# A nanobody against a TusA-related sulfurtransferase

Target, from Candidatus Planktophila limnetica: MKEIDARGLRCPQPIIELSKEVTFMQAGDQVMLHSDDPATEPDLVAWSRMTGNVFDKKSKDLFVITKLSER

Starting nanobody: EVQLAESGGGLVEPGGSLRLSCAASGRISDFDILGWGRQAPGKQRELVATIFSDGTTMYVDSVKGRFTISRDNAKNTVYLQMNSLKPEDTAVYYCNAARFRSGEPPTESWGQGTQVTVSS

This is the structural model for those sequences.
């Protein structure tokens, strides 16, 4: 599982880094996102709605994103 | 909400070229992610090319070396140059734009699409 260390980055940068890794991954692939920006979770909610990918918050600064196909 | 309007589609022979344009109602320099997706008959829509605000471009493997995404901020337009077209590139092509700002709802839009048909 790939990991993205976006700690220290601020909106929109964690989402941009995530998008660069996820956009052309295969369906079912996962990535960990490390981010300490309070904006990241609200941005992920919207990003998930737009892209069809899903995320699960594992801790304050850790998210697991799953690529779902079909976006 | 931004409005996106694609143009430039058409019928082309294999090996031919087309240039798609996407006109935006707002400033494209305000968007973090711009891109093109396509949907072939009976298939799900797939992203094929993406350009980020820092100028980085990414492509799905099936179009690398053949398609080029670009933008002209002064004209508020995103382009997709498609060369060496194949019948499997036949699809409706959609423009996409997304913007994220702290404390604001994100904005994401797709256009209505333009048909590209590559004859066999």
């Amino acid at each position: 599982m790939k990991e993205i260390d976006a700690r220290g980055l601020r909106c929109p940068q964690p989402i941009i880094e995530l998008s660069k890794e996820v956009t052309f991954m295969q369906a079912g692939d996962q990535v960990m996102l490390h981010s300490d920006d309070p904006a990241t979770e609200p941005d992920l909610v919207a990003w998930s709605r737009m892209t069809g990918n899903v995320f699960d918050k594992k801790s304050k600064d850790l998210f697991v994103i799953t690529k779902l196909s079909e976006r | 909400e931004v409005q996106l309007a694609e143009s430039g589609g058409g019928l082309v022979e294999p090996g031919g070229s087309l240039r798609l344009s996407c006109a935006a109602s707002g400033r494209i320099s305000d968007f973090d992610i711009l891109g093109w997706g396509r949907q072939a008959p009976g298939k799900q829509r797939e992203l094929v090319a993406t350009i980020f605000s820092d100028g980085t471009t990414m492509y799905v493997d099936s179009v690398k070396g053949r398609f080029t995404i670009s933008r002209d901020n002064a004209k508020n337009t995103v382009y997709l140059q498609m060369n060496s077209l194949k019948p499997e590139d036949t699809a409706v092509y959609y423009c996409n734009a997304a913007r994220f700002r702290s404390g604001e709802p994100p904005t994401e839009s797709w256009g209505q699409g333009t048909q590209v048909t590559v004859s066999s």

The site is a largely helical face of the target. In the starting design, the nanobody's CDR2 and nearby framework cover target I16, S19, K20, T23 and F24, while CDR3 reaches from the target loop holding C11 and P12 to the helix bearing A46, W47 and M50. Residues are numbered sequentially along each chain, not by an antibody scheme. All structures and binding outcomes here come from computer models of the complex, not from measurements.

## CDR2 and the helix around target K20

The first mutant combines F52→Y and M58→R in CDR2. Binder F52 lies against target I16, S19 and K20, and binder M58 against target K20 and F24.

It is expected to be a stronger binder and becomes the best design so far. Y52 hydrogen-bonds to target S19, including its backbone. R58 keeps methionine's contacts and adds a hydrogen bond to the backbone of target K20, while binder T50 now meets target F24. Both replacements add a polar tip to a side chain that still packs, which probably suits this exposed helix, though the credit cannot be divided.

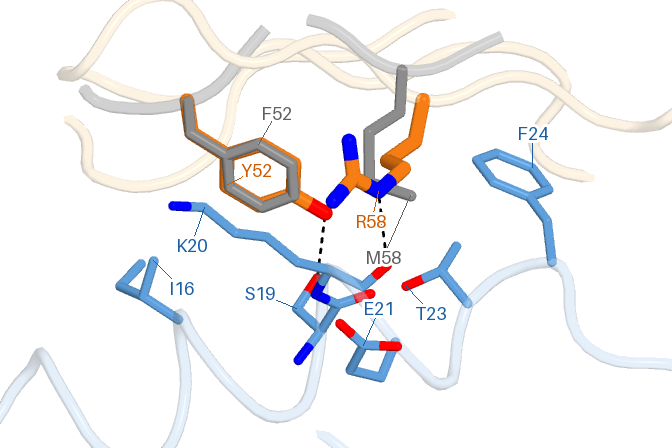
F52→Y and M58→R beside target S19, K20 and F24, with old side chains gray, new ones orange and target residues blue. Here and below, any dashes link polar atoms that lie close in one sampled model; the description keeps to bonds found in a majority of the models.

## Where CDR2 and CDR3 meet the target

Next come D54→E and F100→H. Binder D54 forms a salt bridge with target K20, and F100, in CDR3, nestles among target P12, I15, D43 and W47.

This mutant is expected to be a much weaker binder, and modelling finds no reliable placement for it. Histidine may be too polar for F100's mostly hydrophobic surroundings, or glutamate may overreach the lysine.

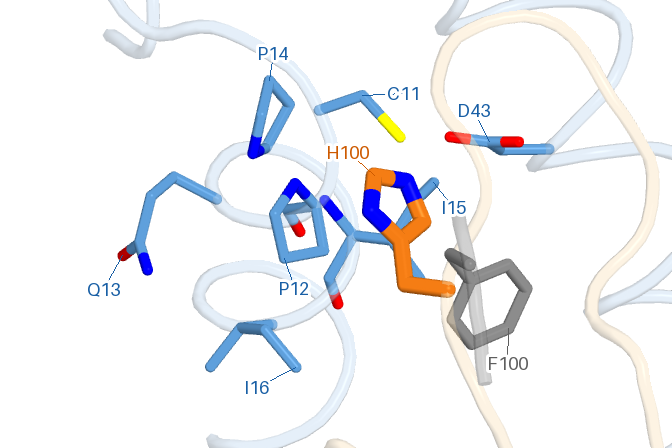
F100→H near target P12, I15 and D43, with the mutant overlaid on the earlier design's pose.

Another mutant pairs F100→Y with S102→W, replacing that same phenylalanine and a CDR3 serine that touches target C11.

The expectation is a weaker binder. Y100 contacts target I15, W47 and M50 but no longer P12 or D43, and W102 spans target C11 and A39. Binder Y52 loses a hydrogen bond to target S19, and binder D54 sits near the like-charged target E17. The extra bulk may nudge the whole interface.

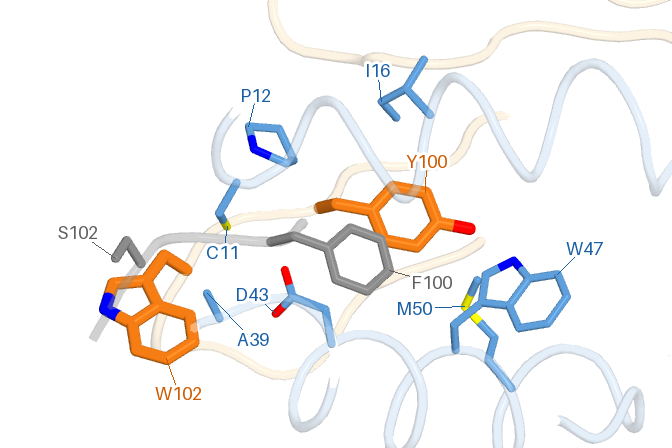
F100→Y and S102→W among target C11, A39, W47 and M50.

## The rim of the interface

Y59→F in CDR2 and R101→K in CDR3 alter binder residues that only graze the target, at F24 and C11 respectively.

The mutant is expected to bind about as well, so neither change is carried forward. Both contacts remain marginal, and keeping the ring and the positive charge seems to be enough.

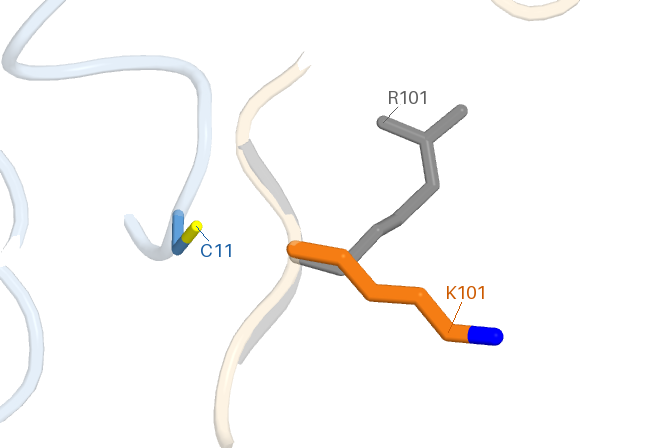
R101→K beside target C11.

E108→D shortens a CDR3 side chain that rests on target M50. Its initial salt bridge with target R71 is already absent from the best design so far.

This one is expected to be a stronger binder, and D108 joins Y52 and R58 in the best design so far. D108 still touches target M50, while binder Y52 loses a hydrogen bond to target S19 and binder F100 leaves target P12 and D43. These contacts do not explain the gain.

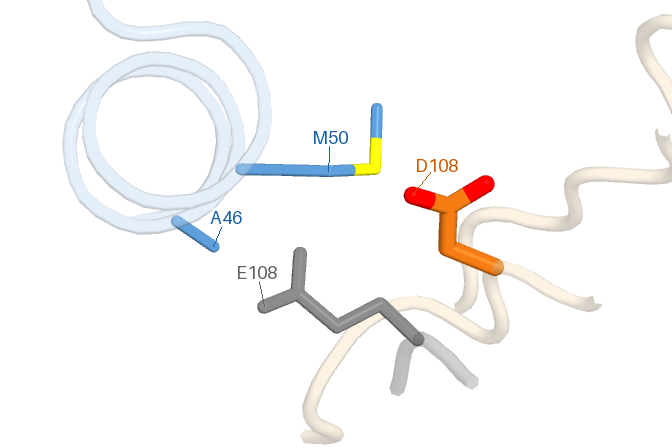
E108→D near target A46 and M50.

## CDR2 and its CDR1 neighbor

Y52→F and R58→Q come together. Binder Y52 covers target I16, S19 and K20 and hydrogen-bonds to the S19 backbone. Binder R58 lies along target K20 and F24, bonds to the K20 backbone, and by now has a salt bridge with target E21.

A weaker binder is expected. The packing survives, as does the backbone bond from position 58, but the bond to S19 and the salt bridge disappear. Either loss could account for the decline.

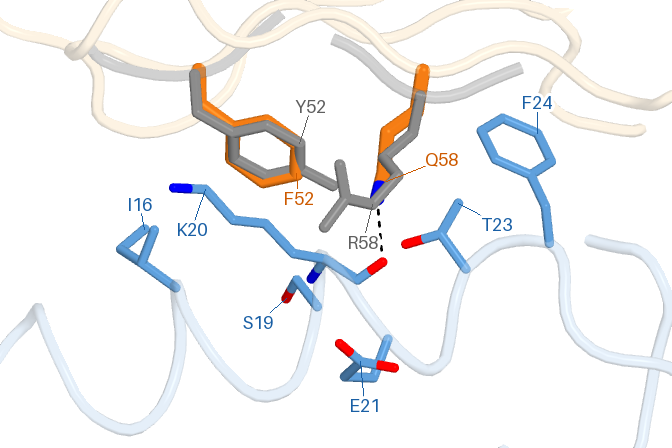
Y52→F and R58→Q beside target S19, K20, E21 and F24.

The next mutant carries I33→D and Y59→N. Binder I33, in CDR1, leans on target I16, and binder Y59 brushes target F24.

It is expected to be a far weaker binder, with no dependable pose. A carboxylate is a poor partner for isoleucine, but losing the ring at 59 could matter as much.

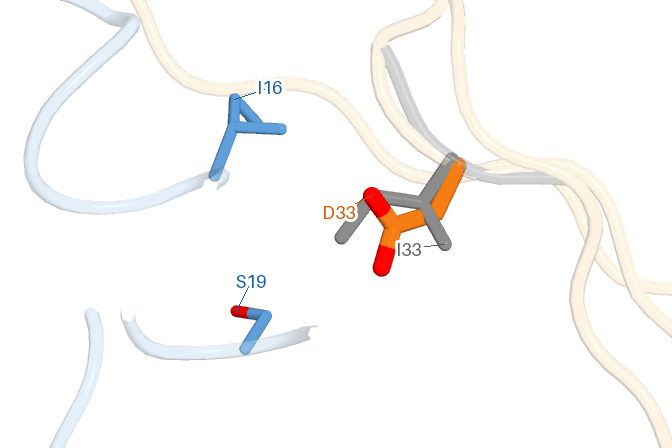
I33→D near target I16 and S19, with the mutant overlaid on the earlier design's pose.

D54→P is tried with S102→K. Binder D54 pairs with target K20 despite lying near target E17, and binder S102 contacts target C11.

Here the expectation is a much weaker binder, which docks differently. P54 has no lasting target contact, and K102 only skims target R71. Proline removes the charge and constrains the backbone, while lysine adds length and charge, so either might unseat the nanobody.

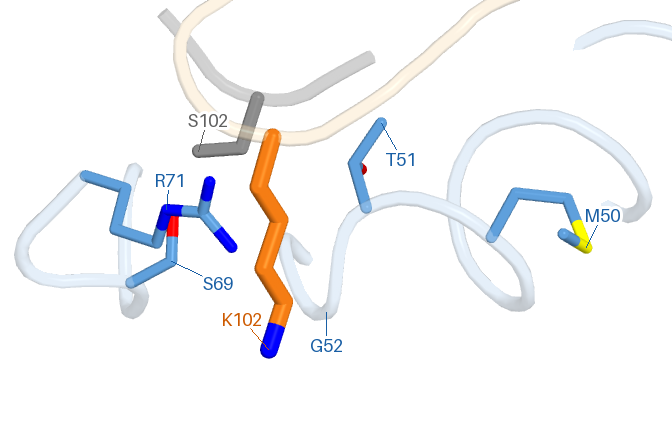
S102→K near target M50 and R71, with the previous binder overlaid on the mutant's pose.

Y52→R and T56→N replace the binder's ring over target I16, S19 and K20 and a threonine that also touches K20.

This mutant is expected to be a far weaker binder, and its position on the target is uncertain. Arginine would put a positive charge beside target K20, a plausible cause, although N56 may contribute.

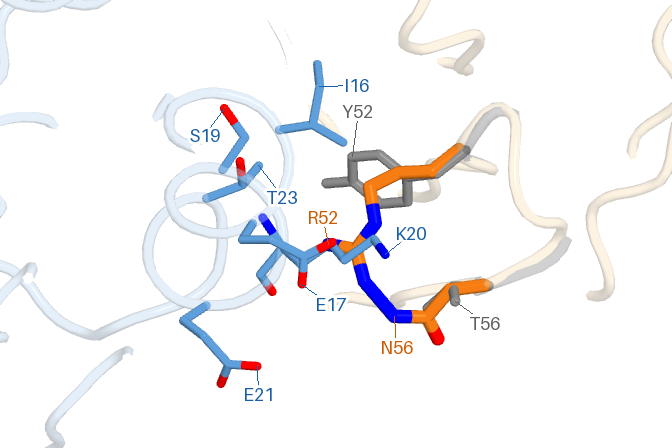
Y52→R and T56→N near target I16, S19 and K20, with the mutant overlaid on the earlier design's pose.

Y52→Q alone replaces the same ring and its hydroxyl, which bonds to the backbone of target S19.

A much weaker binder is expected, again without a trustworthy pose. Glutamine can hydrogen-bond and is uncharged, so the broad aromatic surface is probably what is missing.

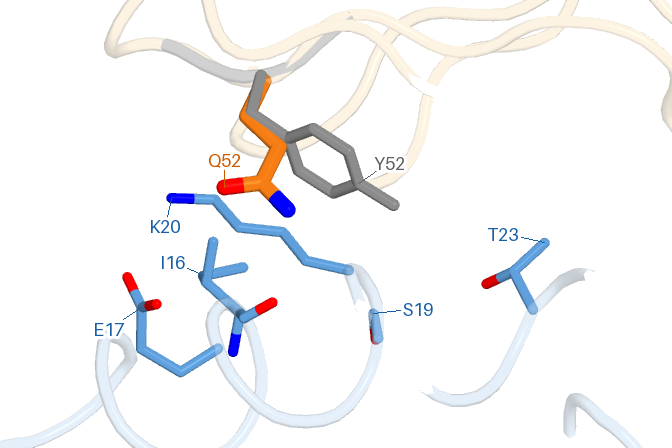
Y52→Q near target I16, S19 and K20, with the mutant overlaid on the earlier design's pose.

Y59→I changes only the binder tyrosine that grazes target F24.

The mutant is expected to be a far weaker binder. I59 grazes F24 too, but other contacts vanish: binder I33 with target I16, binder T50 with target F24, and the salt bridge from binder R58 to target E21. Binder Y52 regains a bond to target S19, evidently too little to compensate. Since phenylalanine appears tolerated here, the ring may support the shape of CDR2.

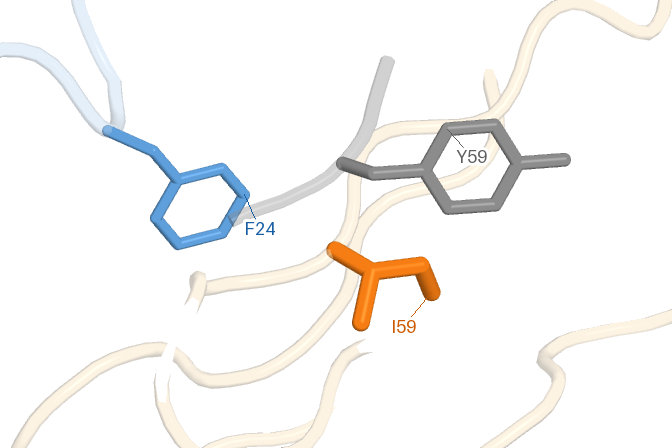
Y59→I beside target F24.

## The CDR2 and CDR3 contact patches

R58→V is paired with D108→E. Binder R58 engages target K20, E21 and F24, and binder D108 touches target M50.

They are expected to give a much weaker binder, with a shifted pose. V58 meets target T23 and F24 but loses K20 and E21, while E108 stays on M50. Binder L47 and T50 leave target F24, and binder I33 moves from target I16 to M50. Valine probably lacks the reach and polarity needed, though E108 also undoes an earlier predicted gain.

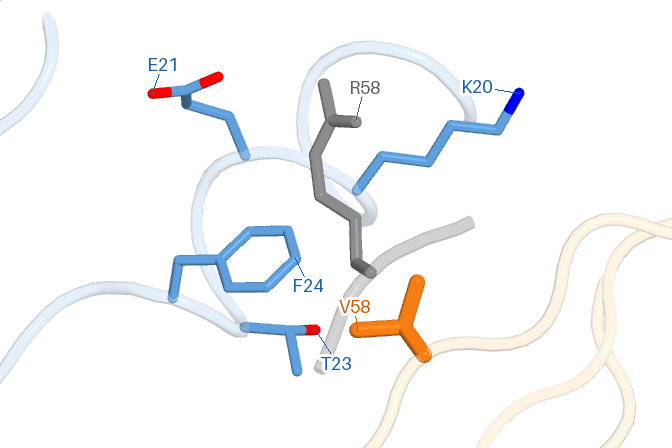
R58→V near target K20, E21, T23 and F24.

Y52→E puts an acid in place of the binder ring that covers target I16, S19 and K20.

This too is expected to be a far weaker binder. E52 forms a salt bridge with target K20 but gives up I16 and S19, and binder D54 loses its own bridge to K20. The lysine seems merely to swap partners while the ring's packing is lost.

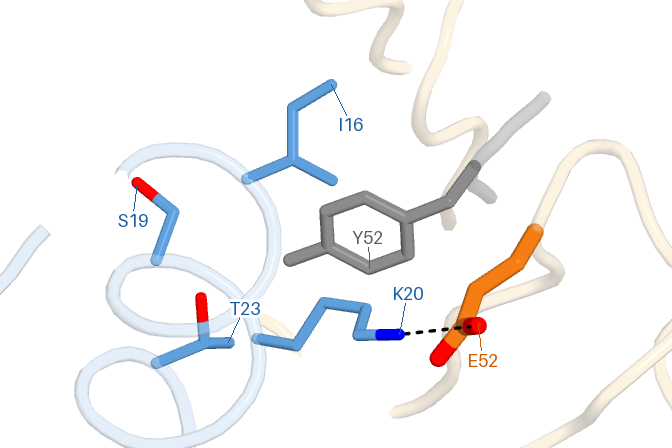
Y52→E beside target I16, S19 and K20.

R58→Y exchanges the binder arginine spanning target K20, E21 and F24 for an aromatic residue.

A much weaker binder is expected. The nanobody settles in another pose, with Y58 against target P38 and A39. Alongside the glutamine and valine mutants, this suggests the original spot favors a long, flexible, positive side chain.

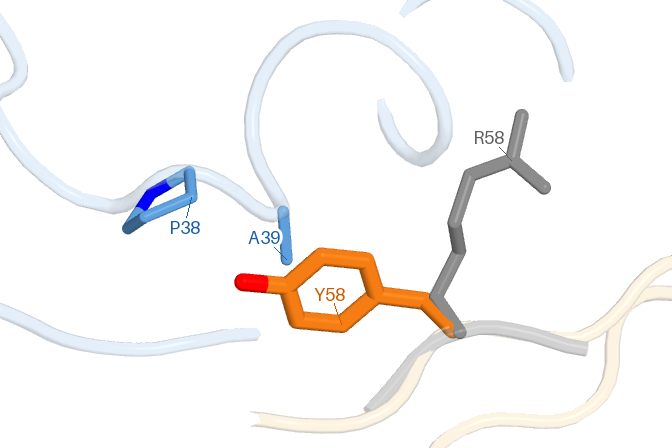
R58→Y near target P38 and A39, with the previous binder overlaid on the mutant's pose.

D54→T removes the binder charge that pairs with target K20 and lies near target E17.

The mutant is expected to be a far weaker binder, and it docks differently, with T54 on target R49. The attraction to K20 apparently outweighs any repulsion from E17, although aspartate may also help shape the CDR2 turn.

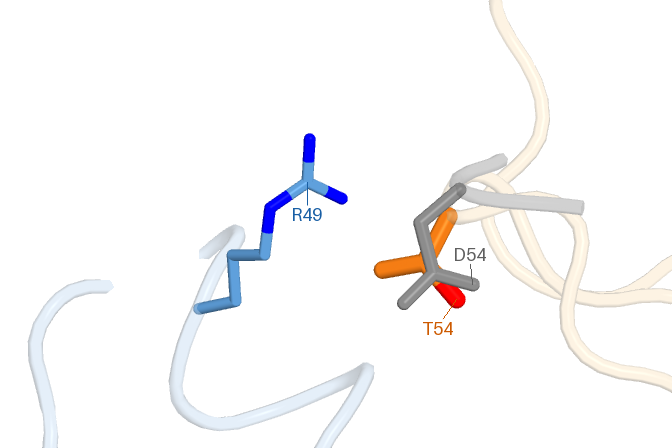
D54→T near target R49, with the previous binder overlaid on the mutant's pose.

S102→I places a branched hydrophobic side chain where the binder's serine touches target C11.

The expectation is a much weaker binder. The pose shifts, I102 finds no consistent partner, and binder I33 loses target I16. Serine may suit the local shape of CDR3, but size alone is an incomplete explanation, since the mutant containing tryptophan here suffers less.

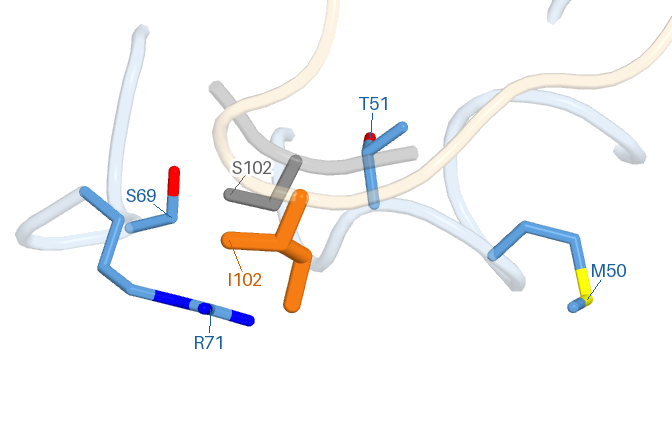
S102→I near target M50 and R71, with the previous binder overlaid on the mutant's pose.

## What this target wants

The best design overall carries F52→Y, M58→R and E108→D. It is expected to be a much stronger binder than the starting nanobody, although confidence in its modelled interface is only moderate.

Final nanobody: EVQLAESGGGLVEPGGSLRLSCAASGRISDFDILGWGRQAPGKQRELVATIYSDGTTRYVDSVKGRFTISRDNAKNTVYLQMNSLKPEDTAVYYCNAARFRSGEPPTDSWGQGTQVTVSS

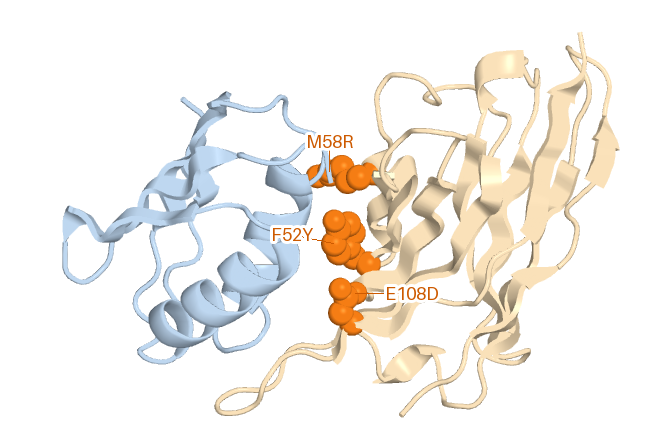
The final complex, with the target pale blue, the binder pale orange and the side chains that differ from the start as orange spheres.

The predictions favor a CDR2 that both packs against the helix around target K20 and makes polar bonds to it. Binder position 52 calls for an aromatic ring, with tyrosine able to reach the backbone of target S19. Position 54 favors aspartate facing target K20, and position 58 favors arginine, lying along target K20 and F24 and pairing with target E21. An aromatic residue at 59 seems to matter despite scarcely touching the target.

In CDR3, the predictions favor a small serine at 102 beside target C11, and aspartate over glutamate at 108 beside target M50. Binder F100, against target I15, I16, W47 and M50, and binder I33, against target I16, supply hydrophobic contact and look worth keeping, though neither is changed in isolation.

The models argue against losing the ring at 52 or 59, removing the charge at 54 or 58, and enlarging the side chain at 102. A new salt bridge is no sure predicted gain when it costs packing and displaces an existing one.